Antibody Fv variants against the PRC barrel domain of RimM

A lone methionine, set in a loop near the end of the target sequence, marks the site considered here on the PRC barrel domain of ribosome maturation factor RimM from Rhodopseudomonas palustris. The site also includes strands bearing leucine, isoleucine and glutamate, and loops rich in proline. The binder is an antibody Fv. All structures and binding outcomes described here are computed predictions, and none has been measured.

Target sequence: EGEYYHADLIGLAAVTAAGEPLGKVAAIHNFGAGDIIEIAPPSGPTLLLPFTNAVVPTVDLEGGRVVIEMPGEI

Starting Fv: VH: QVQLVQSGAEVKKPGSSVKVSCKASGGNFDDYSISWVRQAPGQGLEYLGYIIALIDLIRYNQKFKGRVTITADKSTSTAYMELSSLRSEDTAVYYCARSSIRYIGLGGLAYWGQGTMVTVSS VL: DVVMTQSPLSLPVTLGQPASISCRSSQSVLDSNGNNYLYWFQQRPGQSPRRLIYKASNLASGVPDRFSGSGSGTDFTLKISRVEAEDVGVYYCMQSFEHPYTFGQGTKLEIK

In silico complex, binder last:
């Protein structure tokens, strides 16, 4: 919803809607059809998620976090 | 429906290279990764690496010491795996397999190609 | 590299009886979010591998519900509640927690 530079998102905490930590934003990958947000958890493989309002409803630069609504695996 | 169709069988001499193609249909090529896995006759499965063509992210199994090159052509929805400096122990069936990038878990390998037999004869 | 160890490597089973295959990883494949990056594949004779189970316990689409997966961390089990003739083949576990992804040695299931 708000405007921000992708570089400002790198390193922000990624949390669930309940506030539980998922990891940190490692990268934003942009391409013509849309963007992918990469989340690096403390352990385990990185998460590659659609960078959409549905999956990332909140970007709180002042609070240093993004809120993730985890999509289901298909 | 998802389909991965691979190029045909190859017979190669030691020291040469082979390039195997994997054409994807069904769904949007930008929505998934393509992995490469091989299986020597009578043996188990061995992972080679993957590509996410949409963002040009490529990861290789270091065991192959730069002998493997994975590429993709988004305009034809085709991934490629090239193995150079072939040895007789590279004789195997080579598979491509795909995973969705839109969700957790690269490496799900949900759909597999039919396999490409590569024979390296000395 | 994470080493995946399956047992048994050969599994003769009577039609209609249960079967169980163990997979042990040399390190935990459980991430901080509670996901086990452990997968099971079936390879019927002459065919490509087919995914049966994703993330340790989730049944892949189109796979009969006589297949189930369990376990967490380092120890995992694939079960077939009643073995059918079409279940003949080799079964592999795989981890995708750490690159490179690695497979177990395979378990050959046959009807005795």
């Amino acid at each position: 919803e708000g405007e921000y530079y992708h570089a400002d998102l790198i390193g922000l905490a990624a949390v669930t809607a309940a506030g539980e930590p998922l990891g940190k934003v490692a990268a934003i990958h942009n391409f013509g059809a849309g963007d992918i947000i990469e989340i690096a958890p403390p352990s385990g493989p990185t998460l590659l998620l659609p960078f959409t309002n549905a999956v990332v409803p909140t970007v709180d630069l002042e609070g240093g976090r993004v809120v993730i609504e985890m999509p289901g695996e298909i | 429906q998802v389909q991965l169709v691979q190029s045909g069988a190859e017979v190669k001499k030691p020291g040469s290279s082979v390039k195997v193609s994997c054409k994807a249909s069904g769904g949007n090529f930008d929505d998934y990764s393509i992995s490469w896995v091989r299986q020597a006759p009578g043996q188990g499965l061995e992972y080679l690496g993957y590509i996410i063509a949409l963002i040009d992210l490529i990861r290789y199994n270091q065991k192959f010491k730069g002998r493997v090159t994975i590429t993709a052509d988004k305009s034809t929805s085709t991934a490629y795996m090239e193995l150079s400096s072939l040895r007789s122990e590279d004789t195997a069936v080579y598979y491509c397999a795909r995973s969705s990038i839109r969700y957790i878990g690269l490496g799900g390998l949900a759909y597999w190609g039919q396999g490409t037999m590569v024979t390296v004869s000395s | 590299d994470v080493v995946m160890t399956q047992s048994p490597l050969s599994l003769p089973v009577t039609l209609g009886q249960p079967a169980s295959i163990s997979c042990r990883s040399s390190q935990s494949v459980l991430d901080s979010n509670g996901n086990n990056y452990l997968y099971w594949f079936q390879q019927r004779p002459g065919q490509s591998p087919r995914r049966l189970i994703y993330k340790a316990s989730n049944l892949a689409s189109g796979v009969p519900d006589r297949f189930s997966g369990s376990g967490s961390g380092t120890d995992f089990t694939l079960k077939i509640s009643r073995v059918e003739a079409e279940d003949v083949g080799v079964y592999y576990c795989m981890q995708s927690f750490e690159h490179p992804y690695t497979f177990g040695q395979g378990t050959k299931l046959e009807i005795k």

Heavy-chain and light-chain residues carry the prefixes H: and L:, while target residues have no prefix. Numbering runs sequentially along each chain and follows no antibody scheme. Each mutant is built on and compared with the current lead, the best design up to that point.

(1) L:N33Y, in CDR-L1, probably reduces predicted binding. A small amide gives way to a bulky phenol, but neither the starting design nor the mutant can be placed reliably on the target, so no contact accounts for the difference. The starting design remains the current lead.

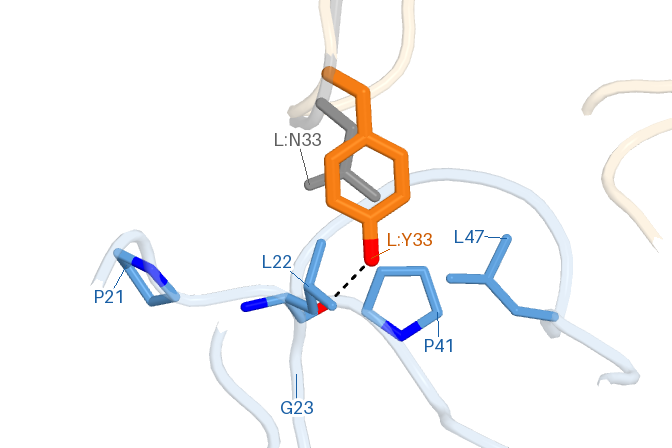
L:N33Y is shown with the old side chain in gray, the new one in orange, and target residues P21, L22, G23, P41 and L47 in blue. These views use one predicted model apiece and draw its polar contacts as dashes; the text goes by what most predictions agree on, which may be fewer bonds.

(2) With H:I104L, in CDR-H3, predicted binding is essentially unchanged. The replacement moves a branch point while preserving size and hydrophobicity. The binding geometry is still uncertain, and the isoleucine stays.

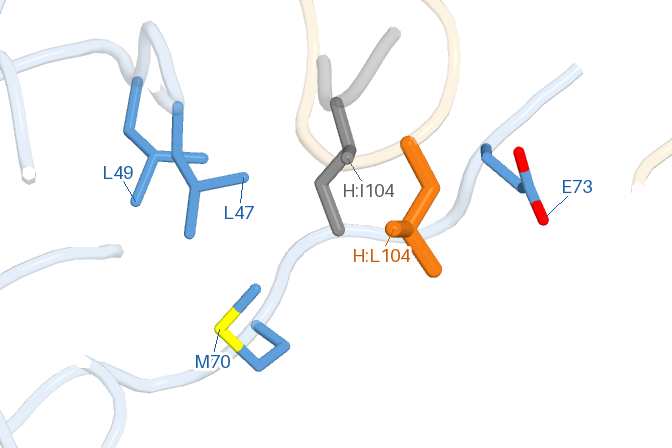
H:I104L is shown with target residues L47, L49, M70 and E73.

(3) The CDR-L3 pair L:S96H and L:F97L is probably inferior by the score. One replacement puts an imidazole in place of a small hydroxyl group, and the other trades an aromatic ring for an aliphatic chain. Their effects cannot be separated or traced to dependable contacts, and neither is kept.

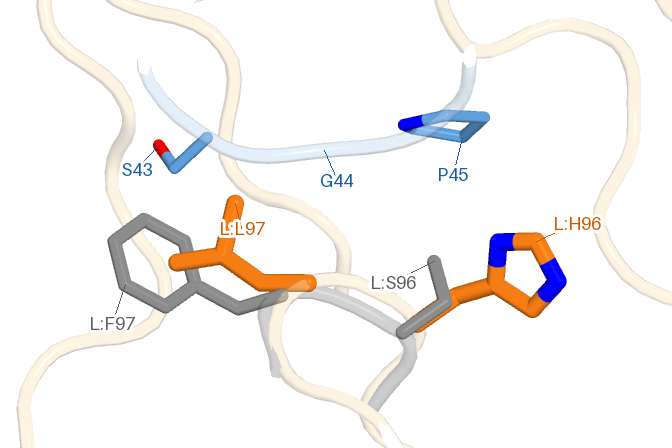
L:S96H and L:F97L appear near target residues S43, G44 and P45, with the old binder superimposed on the new pose.

(4) Combining H:L54V in CDR-H2 with L:D31N in CDR-L1 gives a probable loss in the prediction. The mutant shortens a hydrophobic side chain and removes a negative charge. Its position on the target is too uncertain to suggest a cause, and the current lead stands.

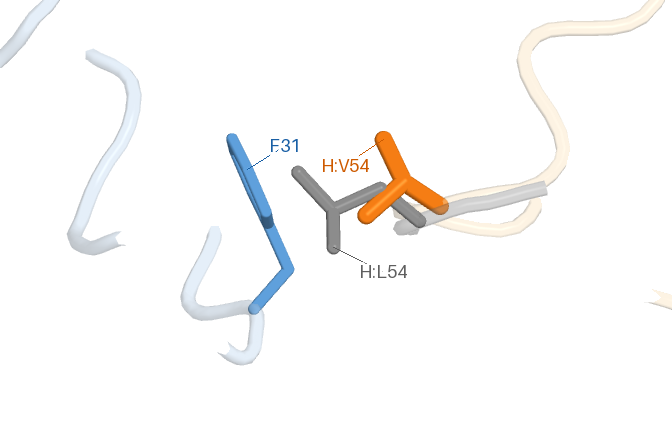
H:L54V is shown beside target residue F31.

(5) L:K55F, in CDR-L2, probably comes out behind in the prediction. Exchanging a flexible cation for an aromatic ring leaves the complex poorly defined, so this result also lacks a structural explanation. The lysine is retained.

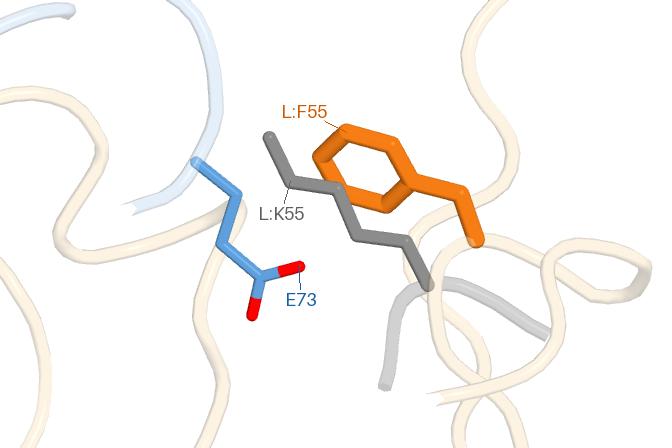
L:K55F is shown beside target residue E73.

(6) H:L57R in CDR-H2 and H:R102F in CDR-H3 together produce a large predicted gain. The Fv now adopts a well-defined pose, in which H:R57 forms a salt bridge with target E38 and H:F102 rests against I36, L49 and P50. Each side chain suits its surroundings: the guanidinium meets a carboxylate, and the phenyl ring covers a nonpolar strand surface where a charge would be costly to bury. This mutant alone cannot divide the credit between them. Both replacements are carried forward in the current lead.

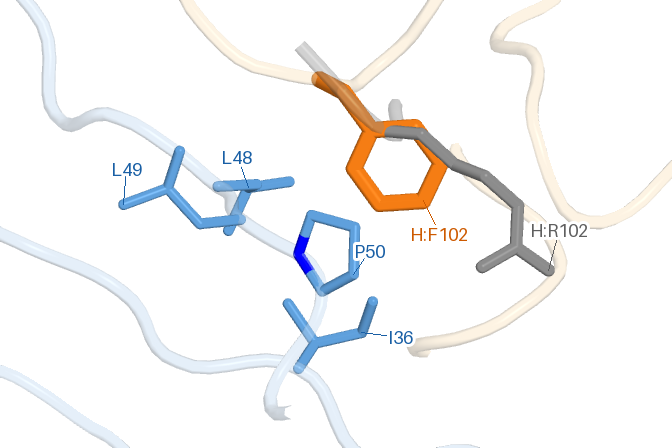
H:R102F is shown with target residues I36, L48, L49 and P50.

(7) L:F97Y, in CDR-L3, leaves predicted affinity about where it was. Either ring lies against the target loop at G44 and P45, and tyrosine adds a hydrogen bond to the G44 backbone. Elsewhere, H:I104 and L:Y54 pick up contact with I74. The new bond may only repay the cost of taking the hydroxyl out of water, and the phenylalanine stays.

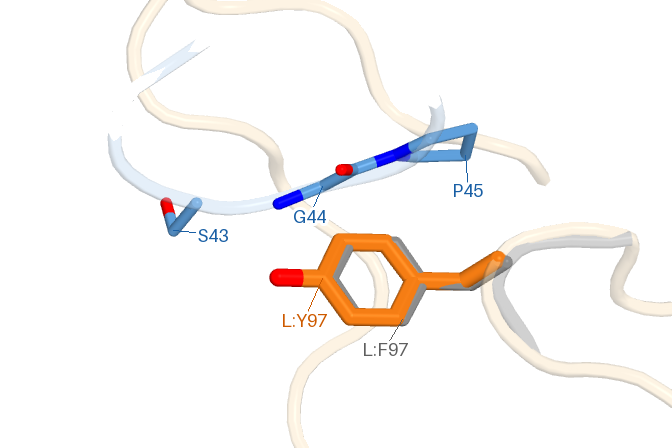
L:F97Y is shown with target residues S43, G44 and P45.

(8) Predicted binding is slightly improved by H:I104Y in CDR-H3. Isoleucine only grazes target L47, whereas tyrosine packs against both L47 and M70, and H:I55 gains contact with L48. The longer aromatic side chain plausibly reaches nonpolar surface that isoleucine cannot. The neutral leucine of mutant 2 fits this reading, although it belongs to a design with no settled pose. H:Y104 joins the current lead.

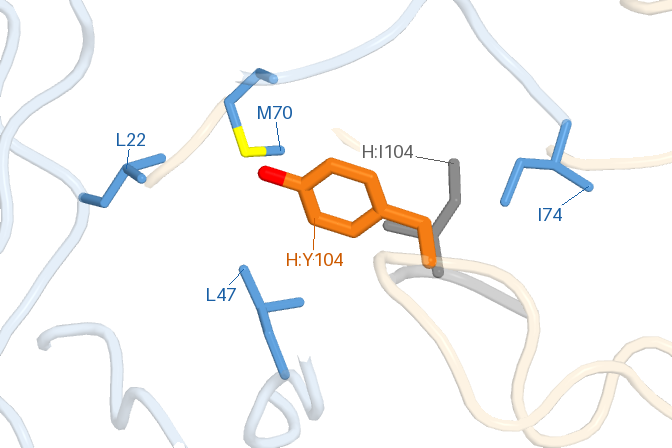
H:I104Y is shown with target residues L22, L47, M70 and I74.

(9) H:F102P, in CDR-H3, causes a large predicted loss. Phenylalanine covers I36, L49 and P50, while proline keeps no consistent contact with the target. Other binder residues shift as well: H:L54 moves from I36 to F31, H:I101 moves from L48 to E73, H:I55 leaves H29, and H:Y103 meets I36. Proline probably both vacates the hydrophobic patch and distorts the loop through its constrained backbone. It is not adopted.

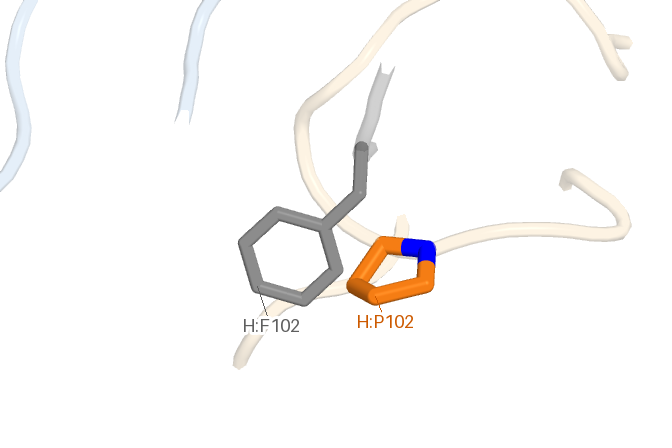
H:F102P is shown with the old binder superimposed on the new pose and no target residue near enough to draw.

(10) The prediction for L:Y37F, in CDR-L1, is level with the current lead. Both rings sit against target P45, which suggests that the hydroxyl contributes little. H:F102 gains L48 and H:Y103 gains P50, while H:I55 and H:I101 lose L48 and H:Y104 loses M70. These exchanges bring no evident net benefit, and the tyrosine is kept.

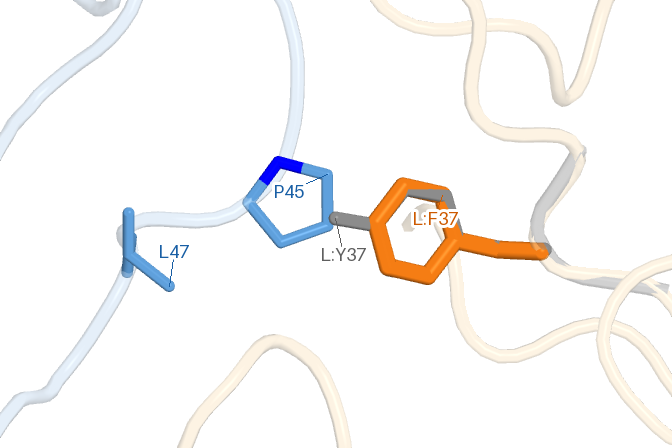
L:Y37F is shown with target residues P45 and L47.

(11) L:D31N, in CDR-L1, makes no appreciable difference to predicted binding. Aspartate only brushes S43 and G44, and asparagine is similarly marginal there and at P41. Elsewhere, H:L54 takes over from H:I55 at F31, H:Y104 reaches I74, L:Y54 hydrogen-bonds to the I74 backbone, and L:N33 loses its packing against L22. The charge at this peripheral position seems unimportant, and the current lead stands.

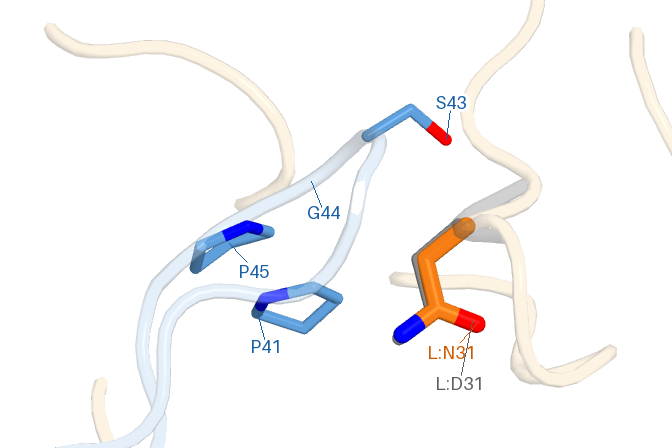
L:D31N is shown with target residues P41, S43, G44 and P45.

(12) Predicted affinity is much lower with H:I101W in CDR-H3. Isoleucine rests on L48, whereas tryptophan spreads over P50 and the stretch from P71 to I74, hydrogen-bonding to the G72 backbone. Meanwhile, H:Y103 loses its main-chain hydrogen bond with L48, and both H:F102 and H:Y103 lose L49. H:Y103 now touches P45 and T46, and H:L54 touches F31. The bulky indole appears to pull the loop out of register with the target strand, at a cost that its new contacts do not cover. The isoleucine stays.

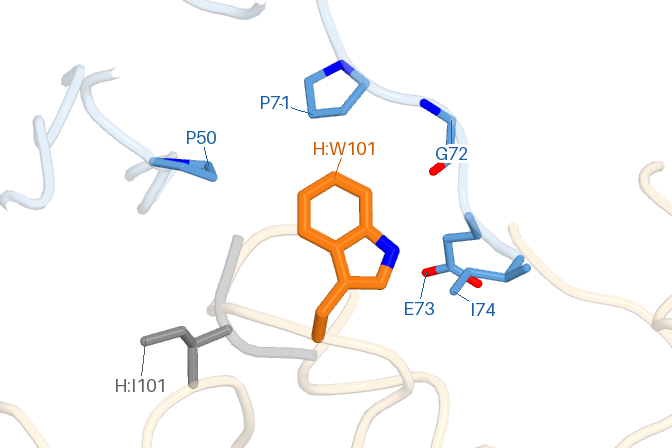
H:I101W appears with target residues P50, P71, G72, E73 and I74, with the old binder superimposed on the new pose.

(13) H:F102R, which restores the starting residue in CDR-H3, reduces predicted binding. Arginine still lies against I36 and P50 but lacks the ring's contact with L49, and L:S32 no longer packs against S43. New contacts from H:L54 to F31 and from H:Y103 to P50 and E73 do not compensate. Because H:R57 is still present, this mutant shows that phenylalanine makes its own contribution, and it is retained. The methylene groups of arginine may partly cover the patch, which would explain a milder predicted loss than with proline.

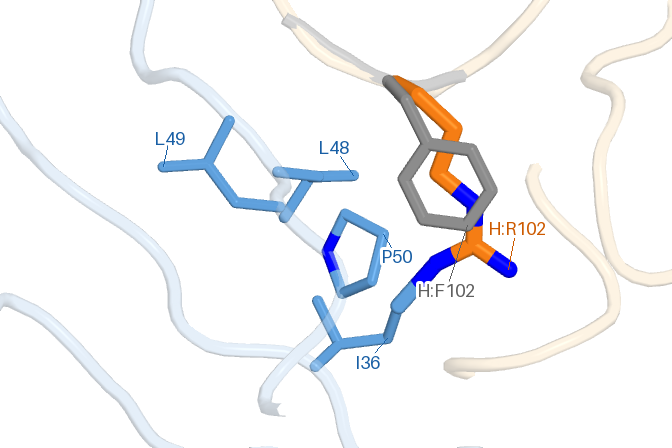
H:F102R is shown with target residues I36, L48, L49 and P50.

(14) H:L54V, in CDR-H2, comes out slightly ahead in the prediction. Valine keeps the contact that leucine makes with I36, and H:F102 now also reaches L48. The smaller side chain may let the neighboring loop settle more closely. The probable loss in mutant 4 involves the same replacement, but alongside L:D31N and in a design without a defined pose, so any benefit seems to depend on context. H:V54 enters the current lead.

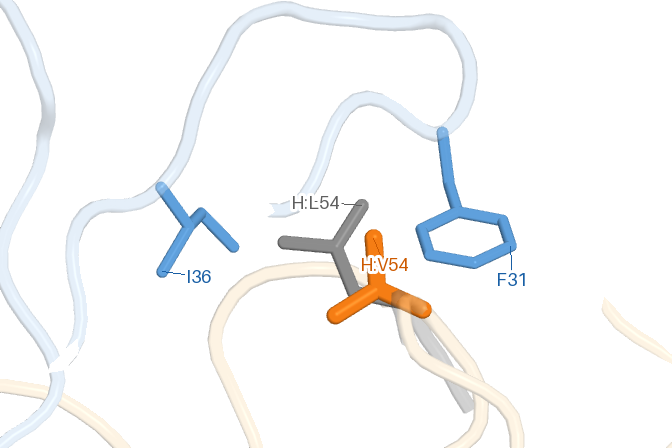
H:L54V is shown with target residues F31 and I36.

(15) H:Y103I, in CDR-H3, is inferior by the score. Both residues make the main-chain hydrogen bond with L48 and lie against L49 and P71, but isoleucine touches I74 in place of M70. H:F102 also gains I74, while packing is lost between H:V54 and I36, H:I55 and L48, and L:S32 and S43. The backbone bond alone is evidently not sufficient, and the ring's reach toward M70 may help to seat the wider interface. The tyrosine is kept.

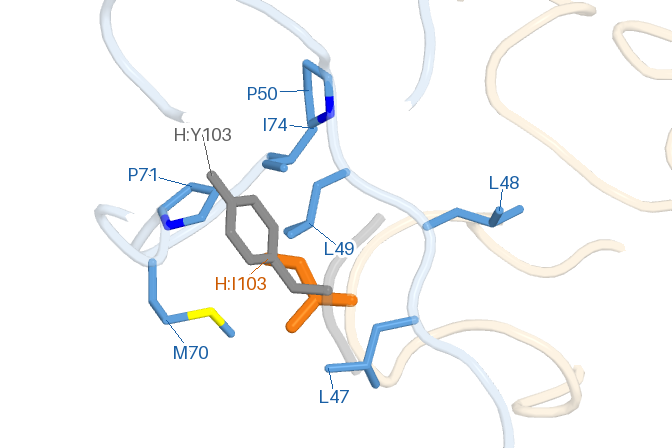
H:Y103I is shown with target residues L47 to P50, M70, P71 and I74.

(16) With L:Y37F in CDR-L1 and L:F97V in CDR-L3, predicted binding is about the same. L:F37 preserves the contact with P45, as in mutant 10. L:V97 only skims G44 and P45, where phenylalanine packs against them, and H:I55 loses L48. Together with mutant 7, this suggests that side-chain size at light-chain position 97 matters little. Neither replacement is carried forward.

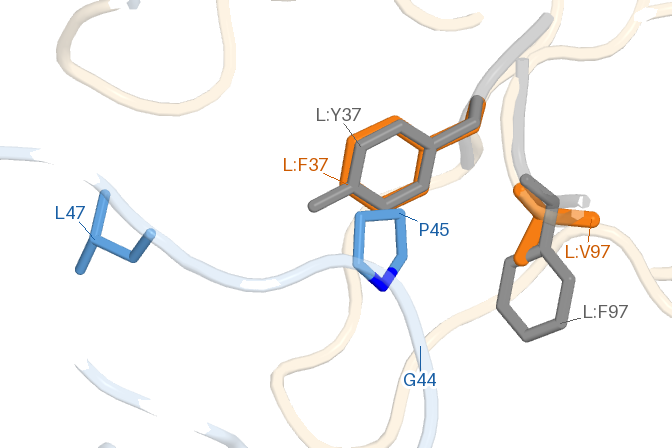
L:Y37F and L:F97V are shown with target residues G44, P45 and L47.

The best design overall is mutant 14, which carries H:L54V, H:L57R, H:R102F and H:I104Y with the starting light chain. Its interface is modelled with confidence, and its predicted binding is greatly improved over that of the starting design.

Final Fv: VH: QVQLVQSGAEVKKPGSSVKVSCKASGGNFDDYSISWVRQAPGQGLEYLGYIIAVIDRIRYNQKFKGRVTITADKSTSTAYMELSSLRSEDTAVYYCARSSIFYYGLGGLAYWGQGTMVTVSS VL: DVVMTQSPLSLPVTLGQPASISCRSSQSVLDSNGNNYLYWFQQRPGQSPRRLIYKASNLASGVPDRFSGSGSGTDFTLKISRVEAEDVGVYYCMQSFEHPYTFGQGTKLEIK

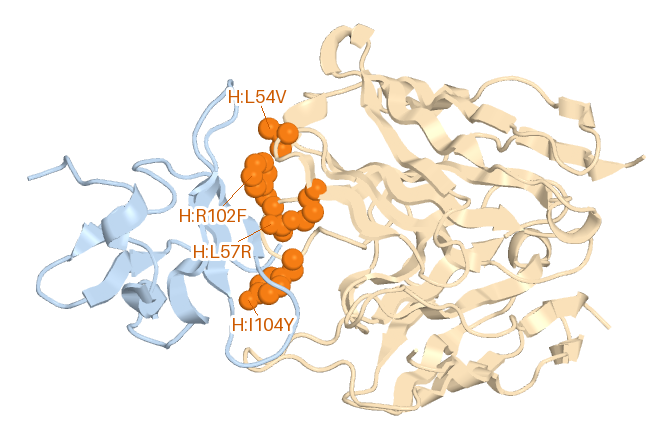
The final complex is shown with the target in pale blue, the binder in pale orange, and side chains that differ from the start as orange spheres.

Against this target, the predictions favor a CDR-H3 that lies along the strand from L47 to P50 and covers it with aromatic side chains. H:F102 spans I36, L48, L49 and P50. H:Y103 hydrogen-bonds through its backbone to L48 while packing against L49, M70 and P71, and H:Y104 adds a smaller benefit at L47 and M70. Beside them, a moderately sized aliphatic residue, H:I101, suits the contact with L48. In CDR-H2, the favored design places compact hydrophobic residues on the adjoining surface, with H:V54 at I36 and H:I55 at H29, F31 and L48. It also sets the positive charge of H:R57 against E38, although no mutant isolates that contribution.

The light chain meets the target loop from P42 to P45 through L:S32, L:Y37 and L:F97, and meets target L22 through L:N33. It tolerates the replacements tried at positions 31, 37 and 97 once the pose is defined, but gains nothing from them in the prediction. The predictions argue against proline or arginine at heavy-chain position 102, tryptophan at 101 and isoleucine at 103, and more generally against gaining contacts with the target's C-terminal residues at the expense of the central strand.